User: An arginine sits in a loop of my target, the bacterial addiction module antitoxin RelB, amid other basic residues. The target is: MAVTFTVRYHSKVVADDIPALSPTWKERVRGAVESKLTLTPENYGKPLRQSLHGYRKLRVGDYRVVFRIERETVYVLAILHRSVVYKKAEERVKGKTF

My starting minibinder is: SIEEENDRLMKRFVSVFLEALEEGRLSERARERLYDFVDEIFEAPPEDEEERERMIREEMAYMNDFLDFIESGEADFAFQDQ

In silico complex, binder last:
Amino acid sequence: MAVTFTVRYHSKVVADDIPALSPTWKERVRGAVESKLTLTPENYGKPLRQSLHGYRKLRVGDYRVVFRIERETVYVLAILHRSVVYKKAEERVKGKTF
Amino acid sequence: SIEEENDRLMKRFVSVFLEALEEGRLSERARERLYDFVDEIFEAPPEDEEERERMIREEMAYMNDFLDFIESGEADFAFQDQ
């Protein structure tokens, strides 16, 4: 592997999303981020449209990891249940930065 | 444009869907299908212009059917298809 990607988290991911996860879900999400997004993030996730254009989503059970790739950094915008992730991600894109 | 119309419809659809969820107006089966549909409509469409337009129009038709269902006052029955 020639390149390892740095992962950066939106402030609300750190303050809200991760703390709200059960220990089991924290481990599953962390495992998915480490195994998929730090090495070949461009091979994972489905591209999103419209207000979330430029972002991708990774499915982890009932949760979605919304992220974008810029150079050698993965920016995680949201780690939320599929019921609320898109609405909250759209709000975060309009709001404050990482 | 069709994309602008789709964007406005998606926002209204999601708002009404979330409200219906909170009010308990959707069966479990309807919720699961609508969750899957929401995942789909936020995914980037095909690059082929004809296929993209057809898919977007089909998605808009489904959203309009849901909105008509909710606005009709027949709220207690499960949204049946696709």

Model: That arginine is R49, and the target's K57, R59, R64 and R82 add more positive charge. All structures and binding changes here are computed, not measured. Each design is compared with the template, the best binder so far.

User: Y35→E/E43→P: keep or toss?

Model: Toss; predicted binding worsens. The binder's Y35 packs against target R82 and S83, while E43, in the loop after helix 2, forms salt bridges with target K57 and R59. The mutations remove a ring and that loop charge, but with no reliable pose, neither can be singled out.

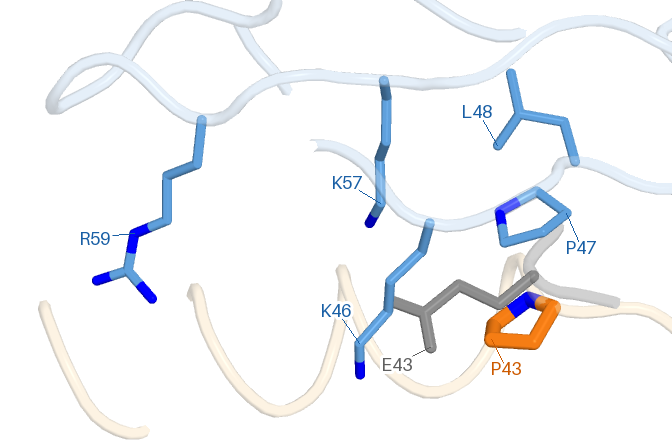
E43→P near target K46, K57 and R59, with the old side chain gray, the new one orange and target residues blue. Only one of the repeated predictions is pictured each time, with dashes for its possible hydrogen bonds; the text goes by what most predictions agree on, which may be fewer bonds.

User: What does D39→Q/I41→W do to binding?

Model: It is predicted to weaken. In helix 2, D39 pairs with target K57, R59 and R64, and I41 makes a backbone hydrogen bond to target R49. Neutral glutamine cannot form salt bridges, and tryptophan may crowd the loop, though the variant's placement is uncertain.

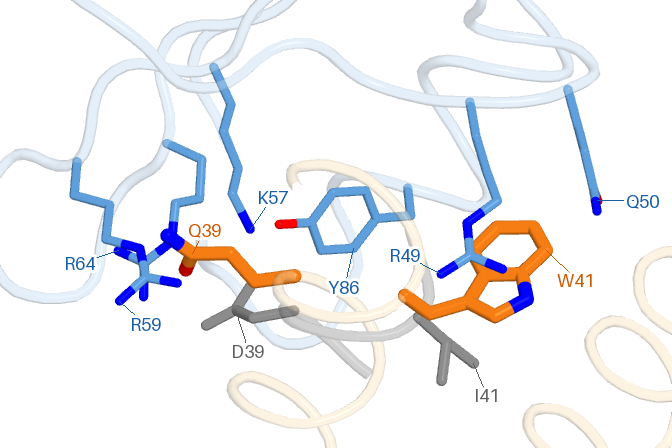
D39→Q/I41→W laid onto the earlier pose, near target R49, K57, R59 and R64.

User: Should Y35→W/V38→A bind worse than the template?

Model: Yes, it is expected to. Y35 rests on target R82 and S83, and V38 on target Y86. Enlarging one and shrinking the other may spoil the fit of helix 2, but no dependable pose emerges.

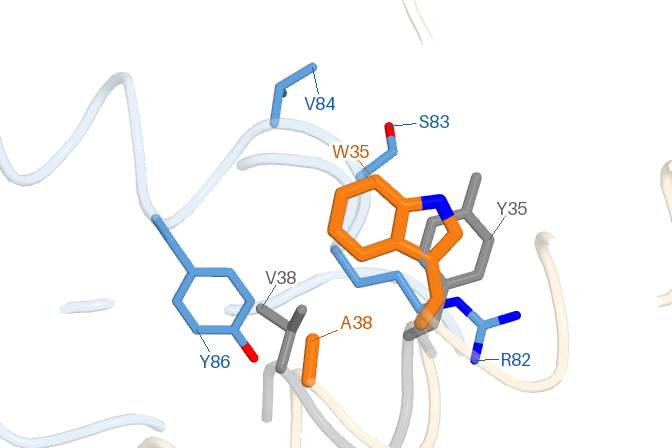
Y35→W/V38→A beside target R82, S83 and Y86.

User: Which binds more tightly, F42→M/E43→S or the template?

Model: The template, in the predictions. F42 lies against target Y86 and E90, its backbone bonded to target R49. Losing its ring and E43's charge could both matter; the model cannot place this design with confidence.

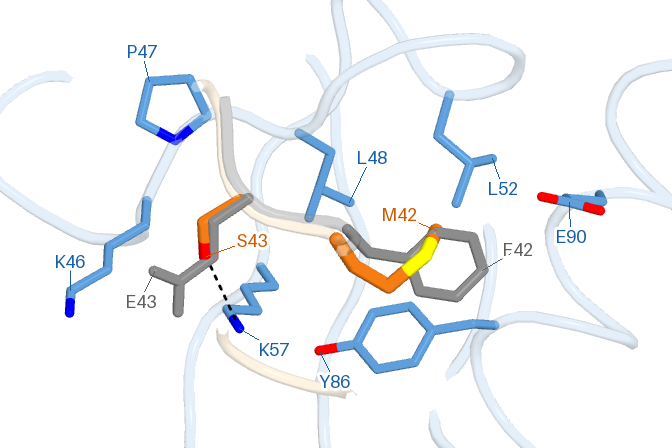
F42→M/E43→S near target K46, K57, Y86 and E90.

User: Keep or toss M10→K/Y35→L?

Model: Keep; predicted binding improves greatly, making this the template. In helix 1, K10 hydrogen-bonds to target Q50, which methionine only packed against, although it sits near the like-charged target R49. L35 retains the packing on target R82 and S83, while D39 loses its bridge to target R59. The new bond or leucine's fit may help, but the contacts hardly explain so large a gain.

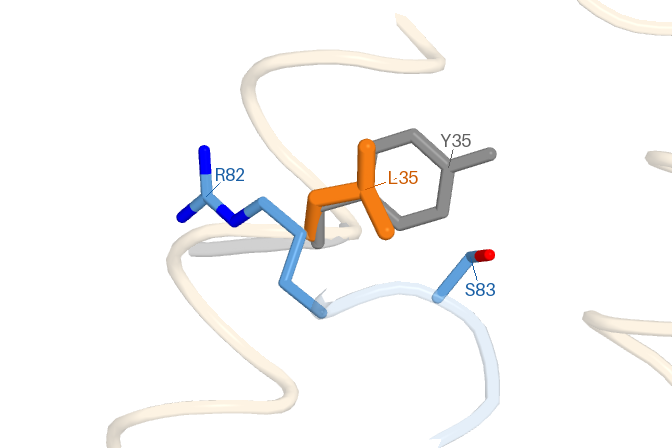
Y35→L against target R82 and S83.

User: How does L18→N/D36→N affect binding?

Model: It becomes much weaker in the model. In the template, L18 of helix 1 packs against target S83, and D36 of helix 2 pairs with target R82. The asparagines remove a nonpolar side chain and a complementary charge, and no trustworthy pose remains.

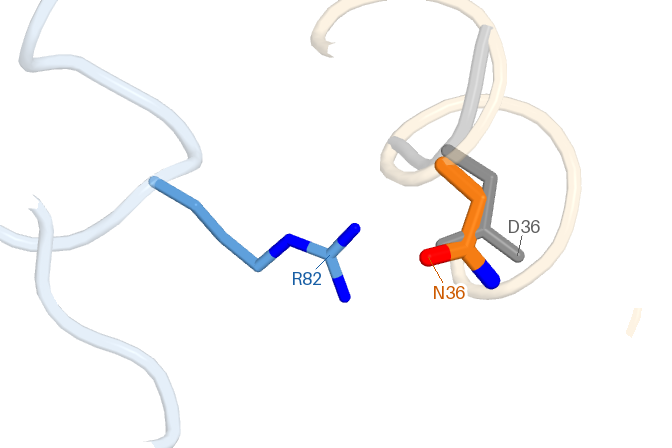
D36→N laid onto the earlier pose, beside target R82.

User: Is F42→Y/D68→A expected to bind worse?

Model: No, better, so both mutations join the template. Y42 keeps the backbone bond to target R49 and the packing on Y86, adds packing on target L52 and E90, and hydrogen-bonds to E90. The binder's K10 also no longer lies close to R49. Position 68 in helix 3 makes no lasting contact either way, so tyrosine is the likelier contributor.

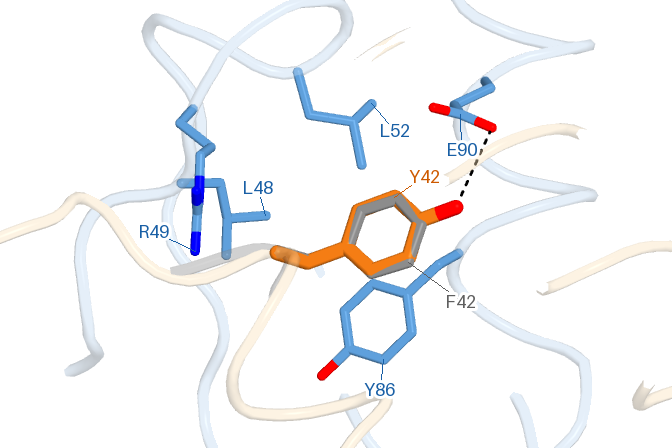
F42→Y among target R49, L52, Y86 and E90.

User: Compare E43→K/E59→A with the template: which binds more tightly?

Model: The template, by a wide predicted margin. E43 pairs with target K57, and the binder's E59, in helix 3, with target R49. Reversing one charge and deleting the other probably suits this basic surface poorly, though there is no reliable pose to inspect.

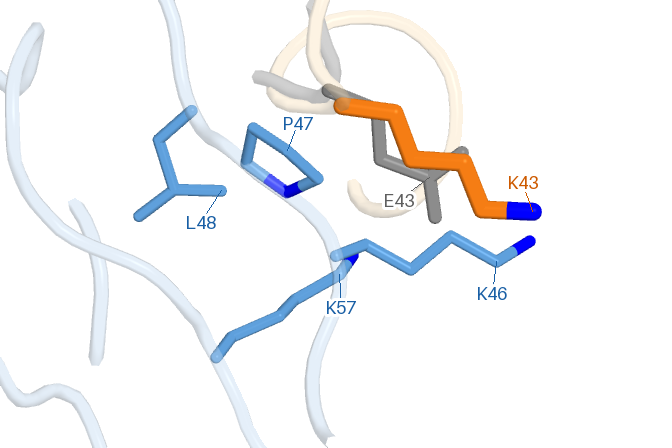
E43→K laid onto the earlier pose, near target K46 and K57.

User: V38→L/I56→Y: keep or toss?

Model: Keep; computed binding improves, and this becomes the template. Valine reaches only target Y86, whereas the longer leucine also meets target S83, plausibly filling the space better. In helix 3, I56 grazes target R49, and Y56 merely brushes R49 and Q50. The binder's P45 stops packing on R49. Neither mutation is tested alone.

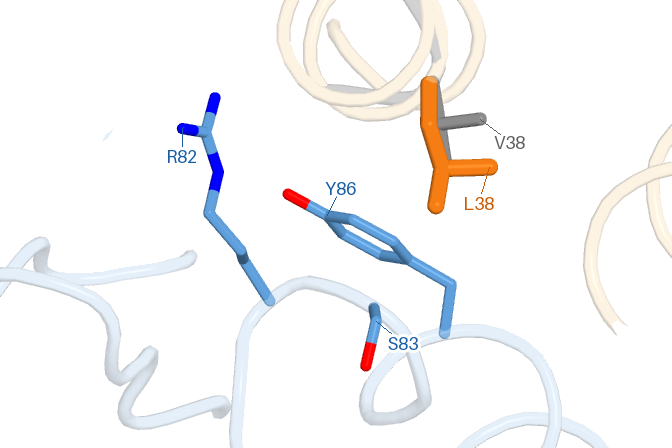
V38→L beside target S83 and Y86.

User: What consequence does L35→Q/D39→Q have?

Model: Predicted binding becomes far weaker, and the pose changes. Q35 gives up leucine's contacts with target R82 and S83. D39 bridges target K57, R59, R64 and R82 and hydrogen-bonds to target Y86; Q39 manages only a hydrogen bond to R59. Both designs carrying Q39 lose ground, suggesting that this cluster wants an acid.

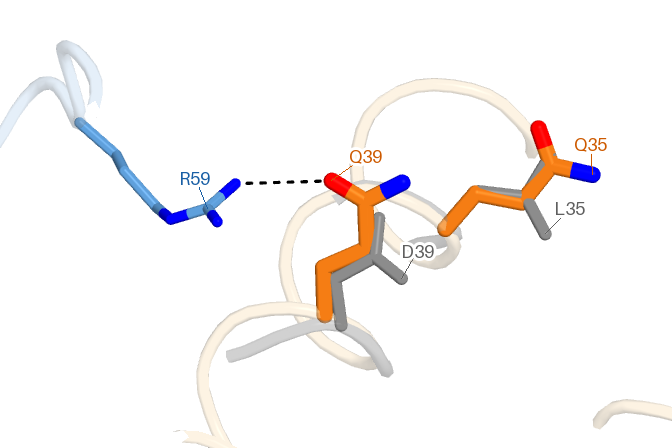
L35→Q/D39→Q near target R59, with the old binder laid onto the new pose.

User: Should D7→L/Y42→K bind worse than the template?

Model: Yes, according to the model. The binder docks differently, with L7 losing aspartate's contact with target Q50, and K42 losing all of tyrosine's contacts. A flexible, positive lysine is probably a poor substitute for a ring against target L52 and Y86.

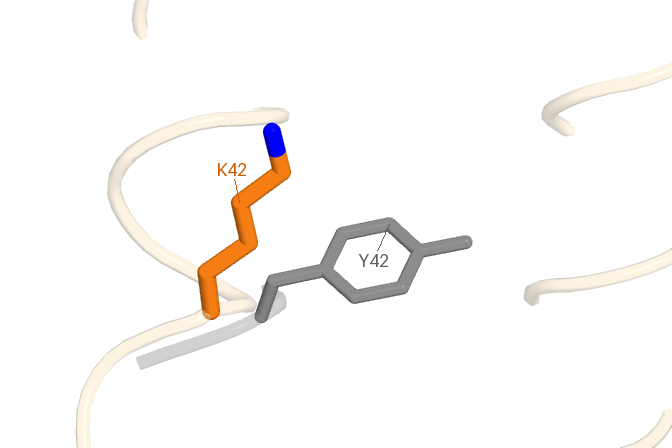
Y42→K with the old binder laid onto the new pose, and no target residue near enough to draw.

User: Which binds more tightly, S15→D/E43→A or the template?

Model: Neither; their predicted binding looks equivalent. A43 keeps the backbone bond to target R49 but loses the contacts with target K46 and K57. In helix 1, D15 gains a salt bridge to target K87 where serine had no steady partner, and L18 leaves K87. The new bridge may offset the lost one, or E43's side chain may be dispensable here.

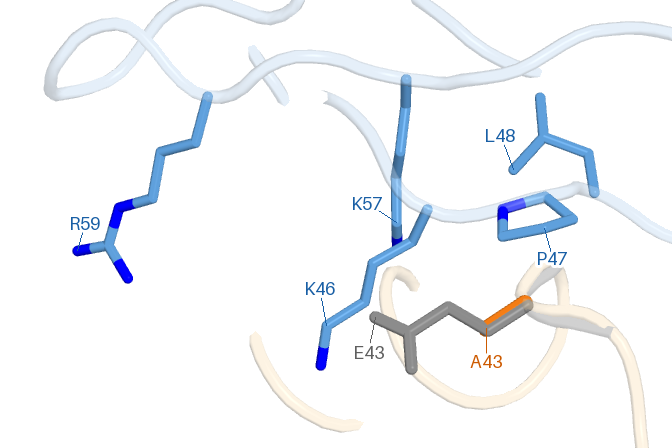
E43→A near target K46, K57 and R59.

User: Keep or toss Y42→W/E59→N?

Model: Toss; predicted binding worsens sharply. W42 packs much as tyrosine does but lacks its hydrogen bond to target E90. N59 loses the bridge to target R49, and the backbone bonds from E40 and E43 to that arginine go too. The binder's E3 pairs with R49 instead, with K10 close by. This rearrangement may account for the drop.

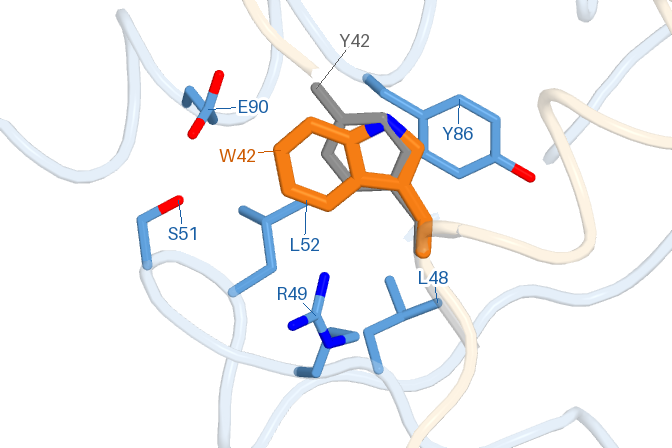
Y42→W among target R49, L52, Y86 and E90.

User: What does A61→E/D65→A do to binding?

Model: Essentially nothing, in the predictions. Both positions lie in helix 3 and have no steady target contact before or after, so moving a charge between them probably matters little.

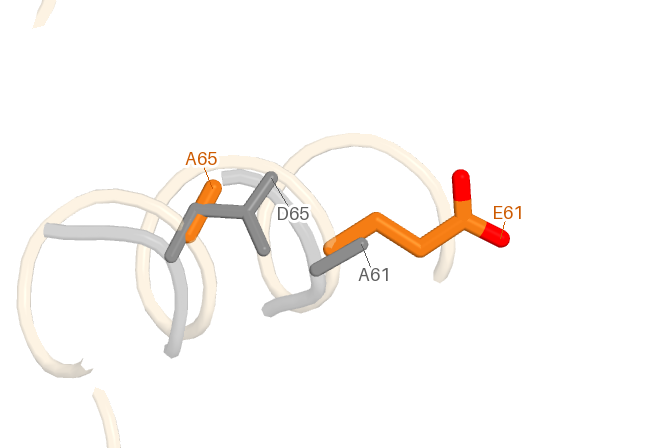
A61→E/D65→A, with no target residue near enough to draw.

User: Is K11→D/L18→S expected to bind worse?

Model: No, about the same. K11 has no steady partner, D11 lies near the like-charged target E90, and S18 loses leucine's packing on target K87. Tolerating a polar residue at 18 hints that D36→N caused the earlier drop with L18→N, although the template has since changed.

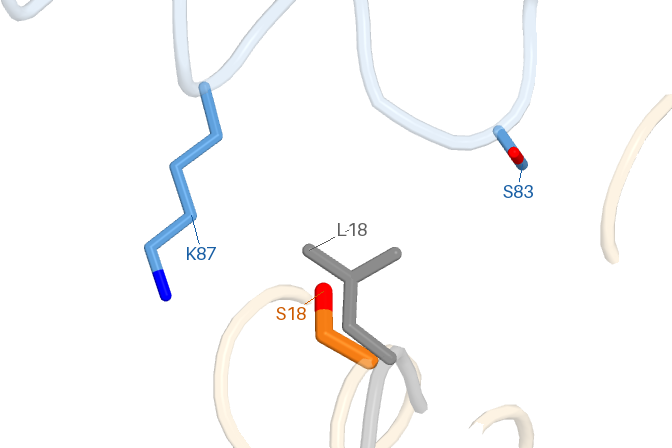
L18→S near target S83 and K87.

User: Compare L18→Q/Y42→W with the template: which binds more tightly?

Model: Neither, as modelled. Q18 trades packing on target K87 for a hydrogen bond to the backbone of target S83. W42 again keeps the packing without the bond to target E90, and K10 nears target R49. Unless Q18 compensates, tryptophan is acceptable, which points to E59→N in the earlier steep loss.

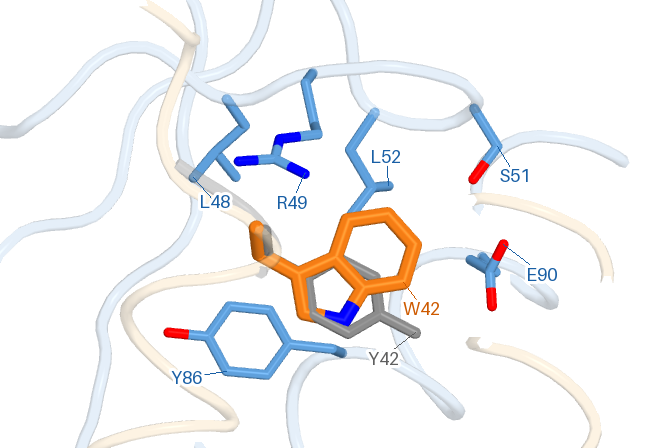
Y42→W beside target R49, L52, Y86 and E90.

User: Which design is best overall?

Model: The template carrying M10→K/Y35→L/V38→L/F42→Y/I56→Y/D68→A. It has a confidently modelled interface and is predicted to bind far better than the start: SIEEENDRLKKRFVSVFLEALEEGRLSERARERLLDFLDEIYEAPPEDEEERERMYREEMAYMNDFLAFIESGEADFAFQDQ

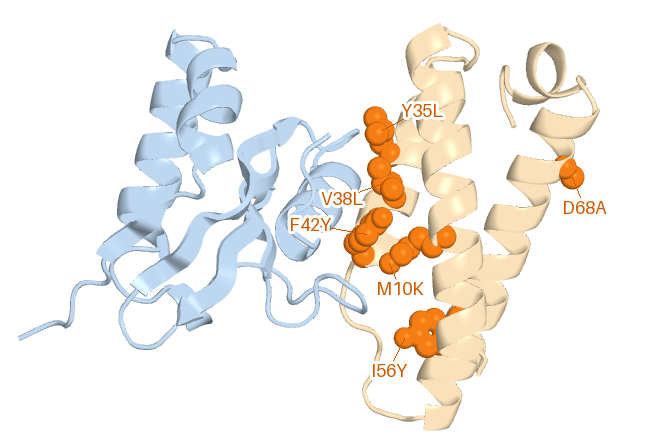
The final complex, with the target pale blue, the binder pale orange and the changed side chains as orange spheres.

User: What does this target want from a binder?

Model: The predictions favor acids facing its basic residues: D39 at target K57, R59, R64 and R82, E32 and D36 at target R82, and E59 at target R49. Binder positions 40 to 44 hold the target's P47 and R49 through backbone hydrogen bonds.

They also favor leucines at 35 and 38 against target R82, S83 and Y86, and an aromatic ring at 42, with tyrosine able to bond to target E90. K10 supplies a hydrogen bond to target Q50, while binder positions 11, 18, 61 and 65 appear more forgiving.

Avoid neutralizing the binder's D36, D39 or E59, placing lysine at 42 or 43, or making 35 polar. Since the mutations come in pairs, each of these preferences remains an inference.